The target was a DUF4258 domain-containing protein from Cyanophyceae.

Target sequence: MTQHLSDYQNRSIRLSKERLAHILEHPEMVELASQIAKVLQEPQVVRQSSSDRRVQLYYCYYEQSMVGAKWLCVVVKHLPDDALIITAYLTDKIKQGVDLWQNQ

Starting nanobody, numbered sequentially along the chain: QVQLVESGGGSVQAGGSLRLSCAASGKLYDDFTVGWFRQAPGKEREGVAALDVDDGRTYYADSVKGRFTVSLDNAKNTVYLQMNSLKPEDTALYYCAAFSIPMLPGLLAEDADYWGQGTQVTVSA

Folding the sequences together gives this model.
């Protein structure tokens, strides 16, 4: 069953079972899958992809993940009548792009 | 707009090596991922290796890990797949693909924005 999550601008974001299963193929994401909703609702940084303006990257920093201090990135594609999570992953750096949001 | 052209395929005996090239005409944005896929006769196209242009992360399918290496030459706008210790099971049509989204856990062909036409790799026993 597809989940519907809210982001920081109260947009509805879909997370399908198929996309969640792919996210969980990485062992380090198993413990952090519950945090996807928080990253969407309270991101520290949101960036727009420079290669596809429909894609936005939501970031929160986690000091003590399974693999150390990392950014949790949730990748969302925004369409005219829909928004969906493409993937989520841990990374050492925020990707370049246009800043849409920063929270202290 | 990106156009991808693969080259470097051919026939080789088991244990041999080949290097595939994926030349991009057009700008590879630094938030692209470039991946290699392969399709053997009668099988689904499968992800082999990928490189995130921005952060340099790489991913490999378990069946090729330790034998294949993906790399980028920014000056030539070209991604390489070095294939060592080739096995008959590696025989397939190899495709280069580019993704305008960050690297996914596991390579999903449905997310690719651009595809090359493919280059044949044949590994004899």
């Amino acid at each position: 069953m597809t989940q519907h999550l809210s982001d920081y601008q109260n947009r509805s974001i879909r997370l399908s079972k198929e996309r969640l299963a792919h996210i969980l193929e990485h062992p380090e994401m198993v413990e952090l899958a519950s945090q996807i909703a928080k990253v969407l609702q309270e991101p520290q940084v949101v960036r727009q992809s420079s290669s596809d303006r429909r894609v936005q990257l939501y970031y929160c920093y986690y000091e003590q993940s399974m693999v150390g201090a990392k950014w949790l990135c949730v990748v969302v594609k925004h369409l005219p009548d829909d928004a969906l999570i493409i993937t989520a992953y841990l990374t050492d750096k925020i990707k370049q792009g246009v800043d849409l949001w920063q929270n202290q | 707009q990106v156009q991808l052209v693969e080259s470097g395929g051919g026939s080789v005996q088991a244990g041999g090596s080949l290097r595939l090239s994926c030349a991009a005409s057009g700008k590879l944005y630094d938030d692209f991922t470039v991946g290699w896929f392969r399709q053997a006769p009668g099988k689904e196209r499968e992800g082999v290796a990928a490189l995130d242009v921005d952060d340099g992360r790489t991913y490999y399918a378990d069946s090729v890990k330790g034998r294949f290496t993906v790399s980028l030459d920014n000056a030539k706008n070209t991604v390489y797949l070095q294939m060592n210790s080739l096995k008959p099971e590696d025989t397939a049509l190899y495709y280069c693909a580019a993704f305008s989204i960050p690297m996914l856990p596991g390579l999903l062909a449905e997310d690719a924005d651009y595809w090359g036409q493919g280059t044949q790799v044949t590994v004899s026993a």

All structures and binding effects described here were predicted by computation, not measured.

## Step 1: D31T and M103L

With D31T and M103L, the binder was expected to bind less tightly than the starting design, which served as the first reference. The mutations removed a negative charge from CDR1 and put a branched side chain in place of a flexible one in CDR3. Neither design docked convincingly, so there were no reliable contacts to explain the drop.

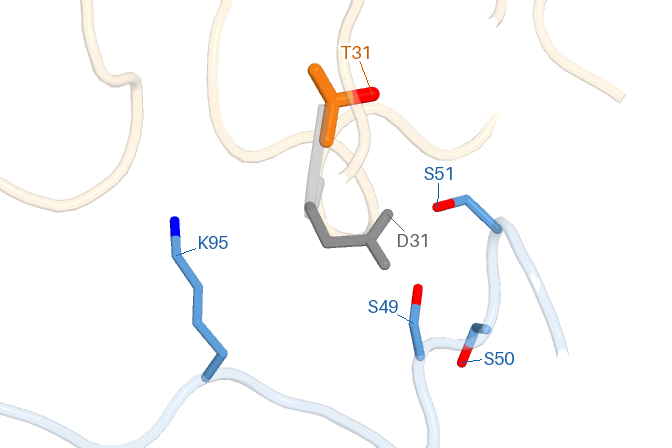
D31T near target Ser49, Ser50, Ser51 and Lys95, with the old side chain gray, the new one orange and target residues blue. The close-ups each come from a single predicted structure, whose polar contacts are dashed; the discussion ignores those that don't recur across predictions.

## Step 2: Y59L and L108I

The prediction for Y59L with L108I fell below the reference. CDR2 lost an aromatic ring, while the CDR3 swap moved a side-chain branch closer to the backbone. The binder's placement remained uncertain, as did the cause.

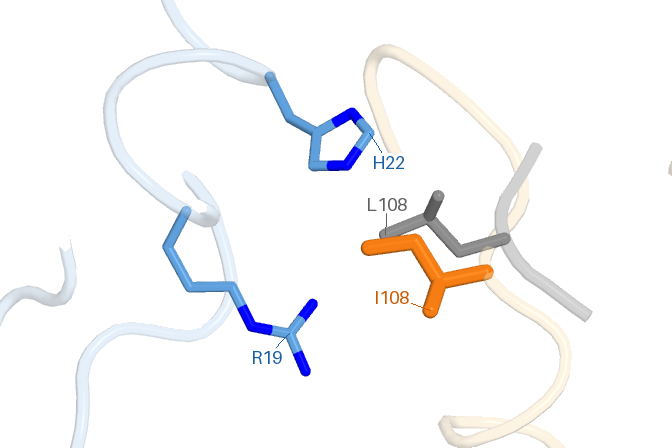
L108I with target Arg19 and His22.

## Step 3: D52E and S100G

D52E and S100G together were expected to lower affinity. One lengthened an acidic side chain in CDR2, and the other removed a small polar one from CDR3. Extra flexibility can make binding costlier, but without a trustworthy complex that was only a guess.

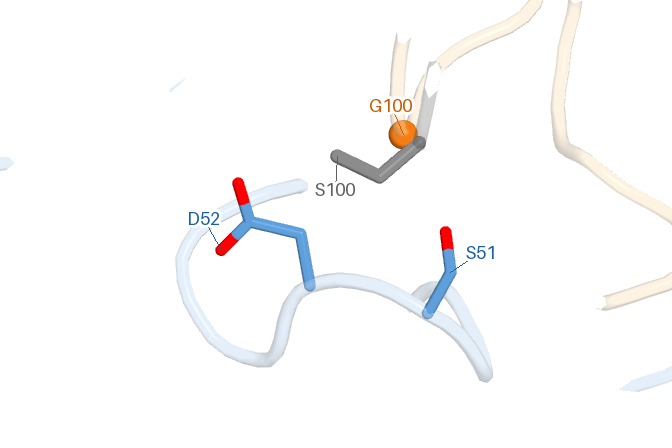
S100G with target Ser51 and Asp52.

## Step 4: Y29D and S100A

For Y29D with S100A, predicted binding was about steady. The pair traded a CDR1 aromatic for an acid and took a hydroxyl off CDR3. With no dependable docking either way, this said little about what those positions would tolerate in a formed interface. The starting design stayed the reference.

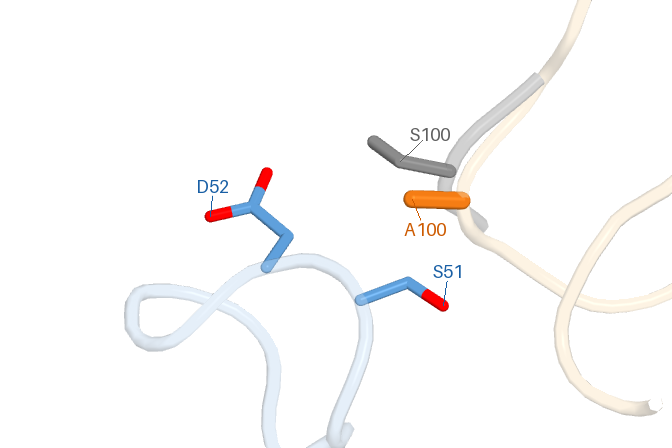
S100A with target Ser51 and Asp52.

## Step 5: D52R

With D52R, the modelled association seemed to deteriorate. This reversed a charge in CDR2 and added bulk. The acid may have been useful, though no well-defined binding mode showed a partner for it.

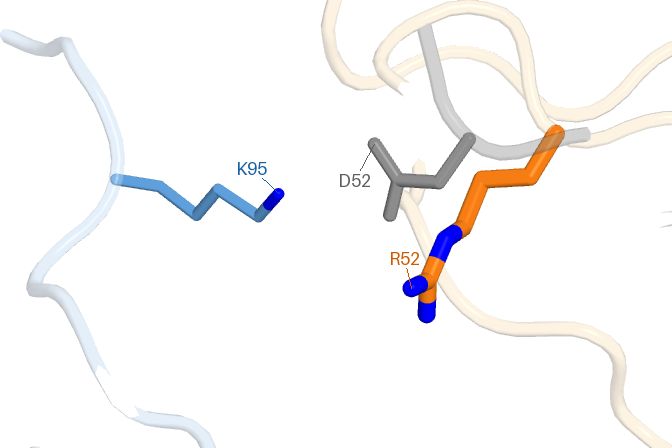
D52R with target Lys95.

## Step 6: D31L

With D31L, the binder was expected to bind more weakly. As in step 1, replacing this CDR1 aspartate did not help, now with no second mutation involved. That hinted at a preference for the acid, but the orientation on the target was still unresolved.

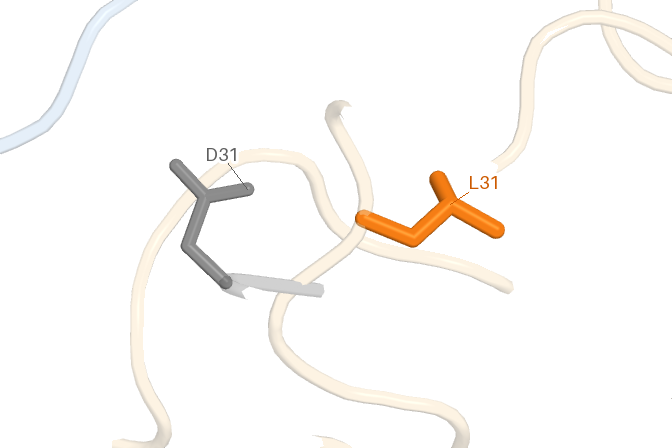
D31L, with the old binder laid onto the new pose and no target residue close enough to draw.

## Step 7: S100D and L104I

The calculation placed S100D with L104I below the reference. CDR3 gained a negative charge and a β-branched side chain. Again no credible complex emerged to show which mattered.

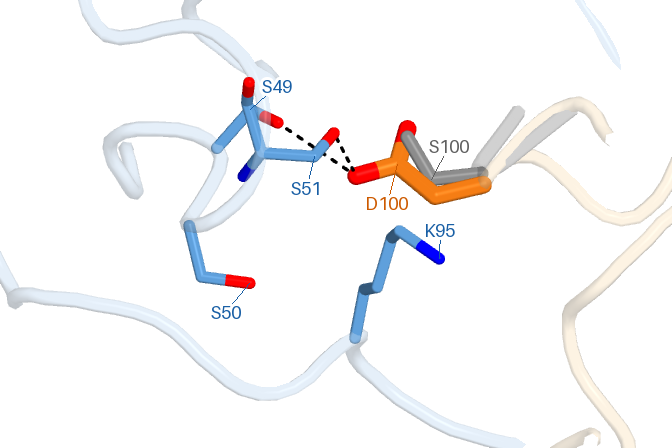
S100D, with the old binder laid onto the new pose, near target Ser49, Ser50, Ser51 and Lys95.

## Step 8: M103V and L108F

M103V and L108F were expected to raise affinity, and this design became the reference. For the first time, the binder settled into a well-defined position. Its Val103 rested against Ile86 on a target strand and made a backbone hydrogen bond to target Thr87. Its Phe108 lay against Glu18, Arg19 and His22 on a target helix.

Valine favors an extended backbone, which suits bonding to a strand, and a flat ring can cover histidine and the carbon portions of long charged side chains. CDR3 plausibly gained a hold on both surfaces, though the two mutations could not be credited separately.

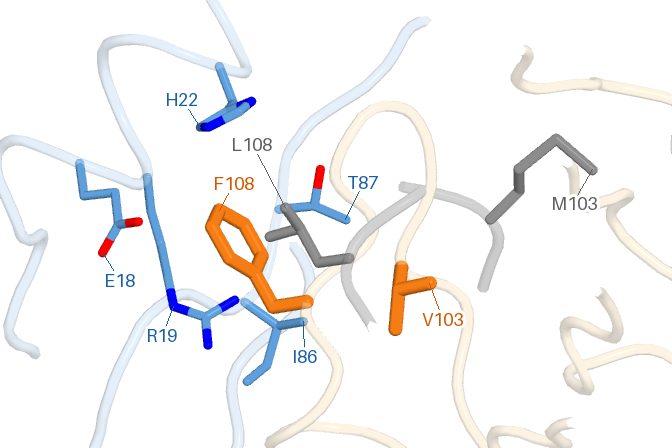
L108F and M103V with target Glu18, Arg19, His22, Ile86 and Thr87.

## Step 9: F32W and I101T

For F32W with I101T, predicted binding was higher, and both were carried forward. In CDR1, Trp32 kept the contact Phe32 had with target Ser51 and added a hydrogen bond to it, something a phenyl ring cannot supply. In CDR3, Ile101 had touched target Asp52, Val55 and Ile86, whereas the smaller Thr101 kept only Val55.

Nearby, binder Ser100 gained a hydrogen bond to target Asp52 and binder Asp113 a salt bridge to target Arg54, while binder Asp31 lost its hydrogen bond to the backbone of target Ser51. Better polar pairing along this target loop may have outweighed the lost packing.

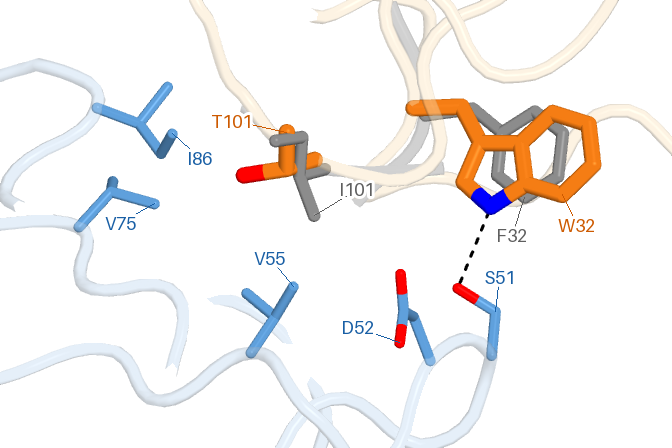
I101T and F32W with target Ser51, Asp52, Val55, Val75 and Ile86.

## Step 10: F108S and D111F

With F108S and D111F, the modelled association deteriorated sharply, and the complex was no longer well defined. Binder Phe108 had covered the target helix, and binder Asp111 had formed a salt bridge with its Arg19. Both of these interactions with Arg19 were removed at once, and a ring further along CDR3 apparently could not compensate.

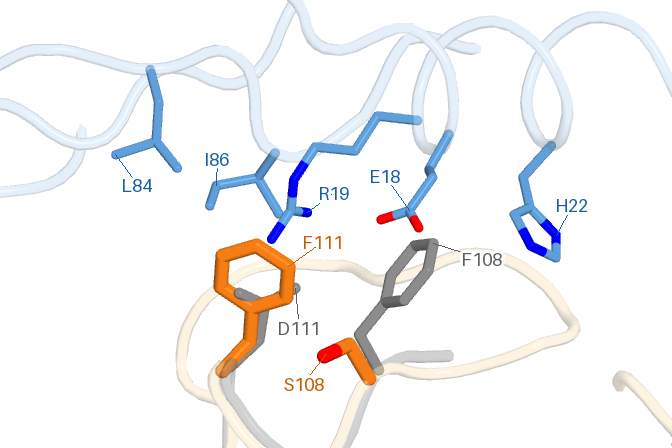
D111F and F108S, with the variant laid onto the earlier design's pose, near target Glu18, Arg19, His22, Leu84 and Ile86.

## Step 11: L104Y and D111N

With L104Y and D111N, the binder was expected to bind far less tightly. The docking again became unreliable. Asparagine is about the size of aspartate but uncharged, so it could not keep the salt bridge to target Arg19. Binder Leu104 had bonded to target Thr87 through its backbone, which a bulky tyrosine might have displaced. Either change could have been responsible.

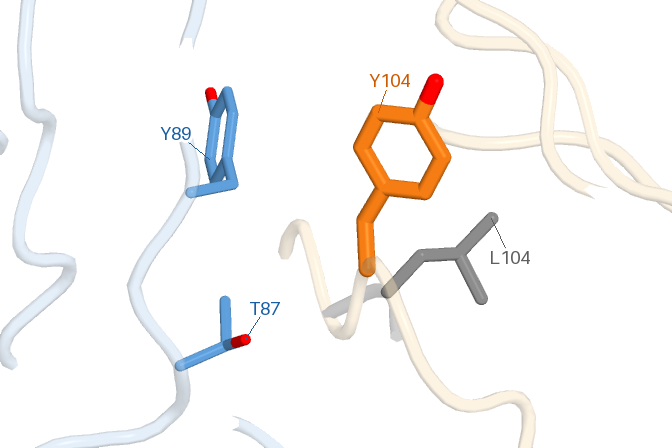
L104Y with target Thr87 and Tyr89.

## Step 12: P102I

The prediction put P102I below the reference. In CDR3, Ile102 touched the same target residues as Pro102: Leu57, Val75, Tyr89 and Lys95. The differences appeared in CDR1, where Tyr29 and Trp32 stopped packing against target Ser51 and Asp30 lost its backbone hydrogen bond to target Lys95, although Asp31 gained contact and a hydrogen bond with Ser51.

Both side chains suited this largely hydrophobic patch, so proline's advantage probably lay in fixing the loop's shape and, with it, the seating of CDR1.

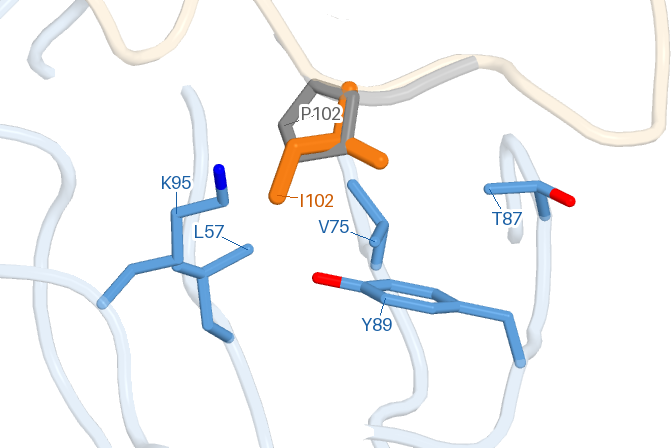
P102I with target Leu57, Val75, Thr87, Tyr89 and Lys95.

## Step 13: D52E and L104P

D52E and L104P were expected to lower affinity severely, and left no convincing complex. Binder Asp52 had formed a salt bridge with target Lys95, and glutamate kept the charge but changed its reach. Proline lacks a backbone NH and restricts the chain, so it may have disrupted the hydrogen bond from binder position 104 to target Thr87. Their separate costs remained unknown.

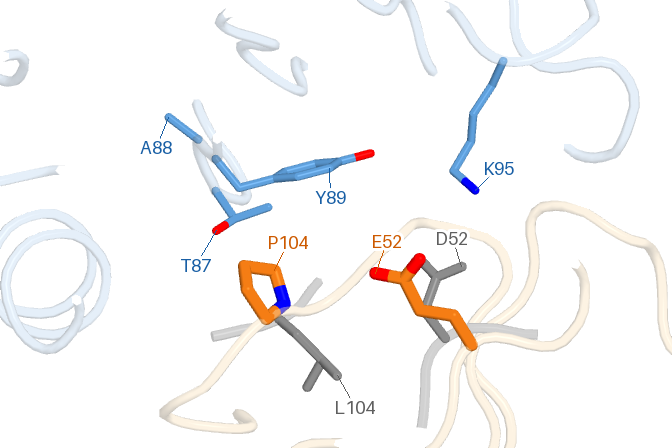
L104P and D52E with target Thr87, Ala88, Tyr89 and Lys95.

## Step 14: G106L

For G106L, computed binding was higher, making it the new reference. Gly106 in CDR3 had only grazed target His22 and Thr87. Leucine packed against both and also reached target Arg19 and Ile23. It seemed to fill vacant space between the helix and the strand, and the design improved even though binder Leu104 lost its backbone hydrogen bond to Thr87.

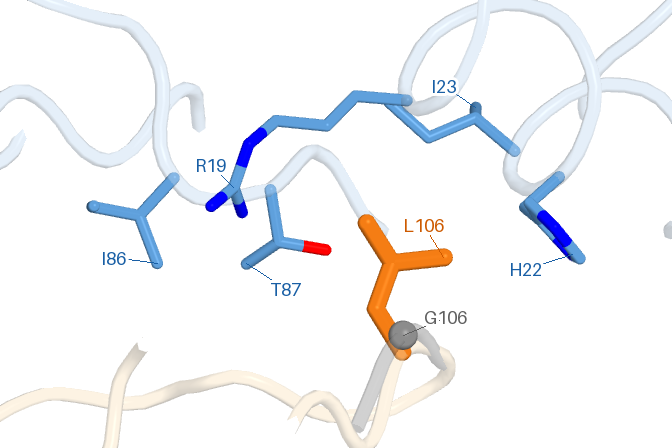
G106L with target Arg19, His22, Ile23, Ile86 and Thr87.

## Step 15: T101I and V103M

With T101I and V103M, the predicted association became much weaker, and the binder lost its defined placement. Both mutations restored starting residues, replacing Thr101 against target Val55 and Val103 against target Ile86. Since Ile101 had been compatible with docking in step 8, suspicion fell more on methionine, although the larger side chains might have crowded the surface jointly.

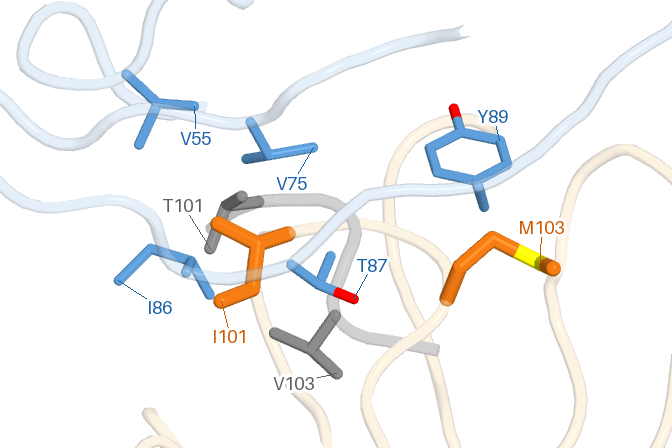
T101I and V103M with target Val55, Val75, Ile86, Thr87 and Tyr89.

## Step 16: S100K and L106I

With S100K and L106I, the binder was expected to bind more tightly, and both entered the reference. Binder Ser100 had touched and hydrogen-bonded to target Asp52. The longer Lys100 instead lay against target Ser51 and bonded to its backbone, with no salt bridge to that aspartate.

Binder Ile106 kept all of leucine's partners, and the Leu104 backbone bond to target Thr87 returned. Meanwhile binder Tyr29 left target Ser51, and the bridge from binder Asp113 to target Arg54 was lost. The gain could have come from lysine's reach, isoleucine's fit or both.

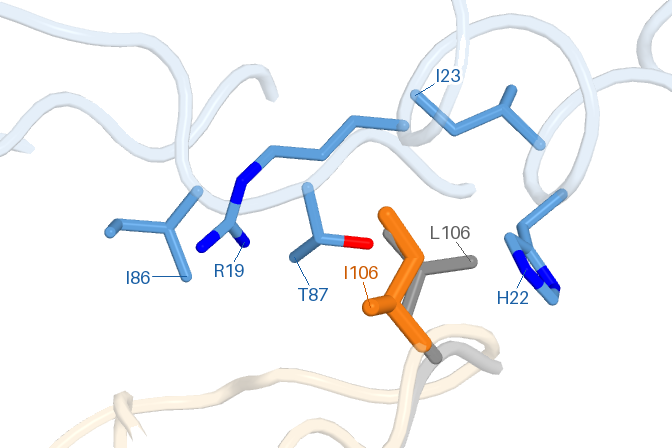
L106I with target Arg19, His22, Ile23, Ile86 and Thr87.

## Step 17: F108S and D111E

The prediction for F108S with D111E landed far below the reference. Binder Ser108 made no lasting contact where the ring had covered the helix, and Glu111 only brushed target Arg19, so keeping the negative charge did not preserve the salt bridge.

The binder also seemed to shift. Its Tyr29 moved onto target Ser50 and Ser51, its Asp55 lost a salt bridge to target Lys95, and its Lys100 and Thr101 lost their packing. The helix contacts probably helped position the whole interface.

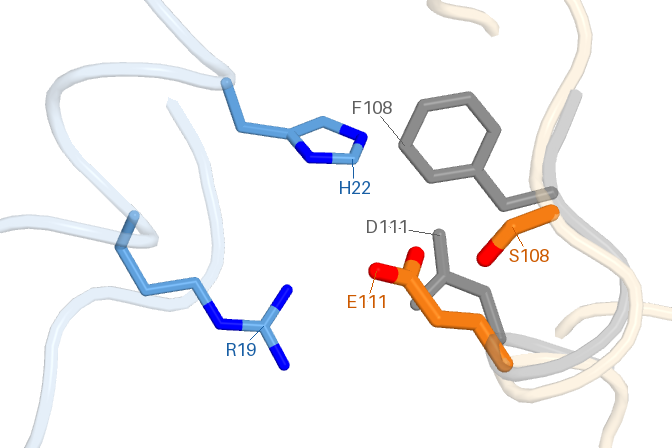
F108S and D111E, with the old binder laid onto the new pose, near target Arg19 and His22.

## Step 18: P102W and P105F

P102W and P105F were expected to reduce affinity greatly. Binder Pro102 had sat against target Leu57, Tyr89 and Lys95, and Pro105 against target His26. With large aromatics in their place, no reliable complex formed. Excess bulk and lost rigidity in CDR3 were both plausible causes, the latter consistent with step 12.

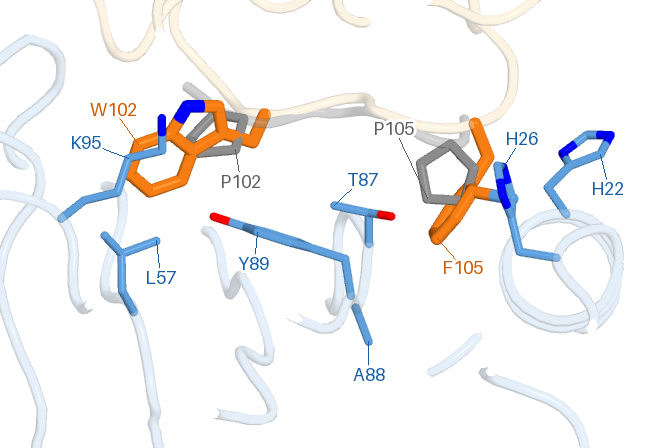
P102W and P105F with target His22, His26, Leu57, Thr87, Ala88, Tyr89 and Lys95.

## Step 19: K100S and V103M

For K100S with V103M, predicted binding was far lower. Binder Ser100 gave up lysine's hold on target Ser51 and returned to hydrogen bonding with target Asp52. Binder Met103 kept valine's contacts with target Ile86 and Thr87, so the contacts alone did not explain so large a drop. Methionine here had also accompanied a large loss in step 15, suggesting a preference for valine, but it was never tested alone.

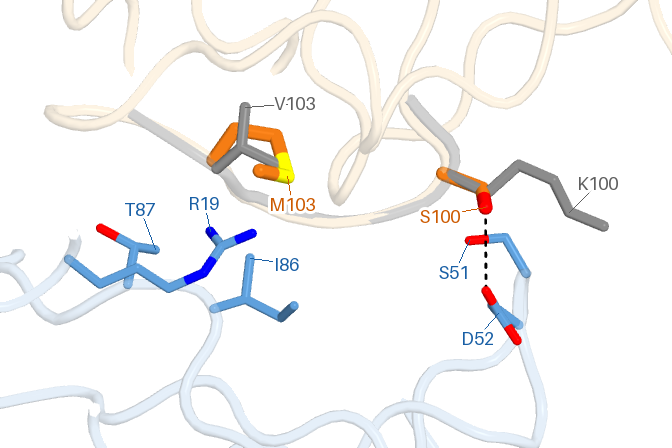
K100S and V103M with target Arg19, Ser51, Asp52, Ile86 and Thr87.

## What the predictions favored

The best design came from step 16 and carried F32W, S100K, I101T, M103V, G106I and L108F. It was predicted to bind far better than the start, with a confidently modelled interface.

Final sequence: QVQLVESGGGSVQAGGSLRLSCAASGKLYDDWTVGWFRQAPGKEREGVAALDVDDGRTYYADSVKGRFTVSLDNAKNTVYLQMNSLKPEDTALYYCAAFKTPVLPILFAEDADYWGQGTQVTVSA

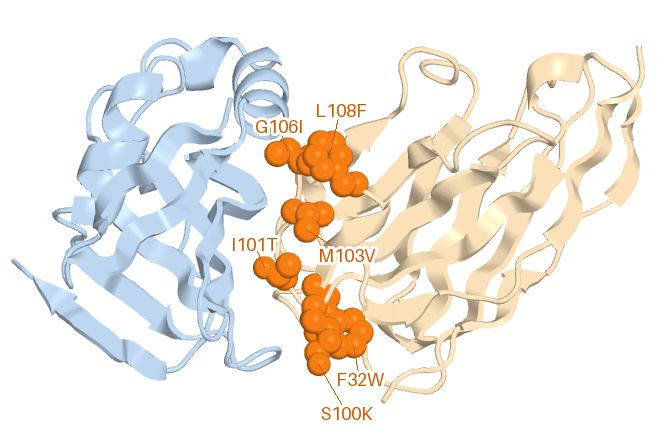
The final complex, with the target pale blue, the binder pale orange and side chains that differ from the start as orange spheres.

The predictions favored a CDR3 that spanned the target's helix and strands. On the helix, that meant an aromatic at binder position 108 over Glu18, Arg19 and His22, and a branched hydrophobic residue at 106 reaching Ile23. Binder Glu110 and Asp111 paired with target Arg19. Along the strands, compact side chains did best: binder Thr101 on target Val55, Pro102 on target Leu57 and Tyr89, and Val103 on target Ile86, with the backbones of 103 and 104 bonded to target Thr87. Binder Pro105 rested on target His26.

The target's loops favored polar partners. Binder Asp31, Trp32 and Lys100 hydrogen-bonded to target Ser51. In CDR2, Asp52 and Asp55 paired with target Lys95, and Asp54 with target Lys93. One possible weakness remained in binder Asp113, which sat near the like-charged target Asp52.

The predictions argued against shrinking binder Phe108, altering Asp111 or Asp52, replacing the CDR3 prolines, returning to methionine at 103, or putting tyrosine or proline at 104. Most of those warnings came from paired mutations. Within the docked interface, the cleanest evidence favored keeping proline at 102 and filling the space at 106 with a hydrophobic side chain.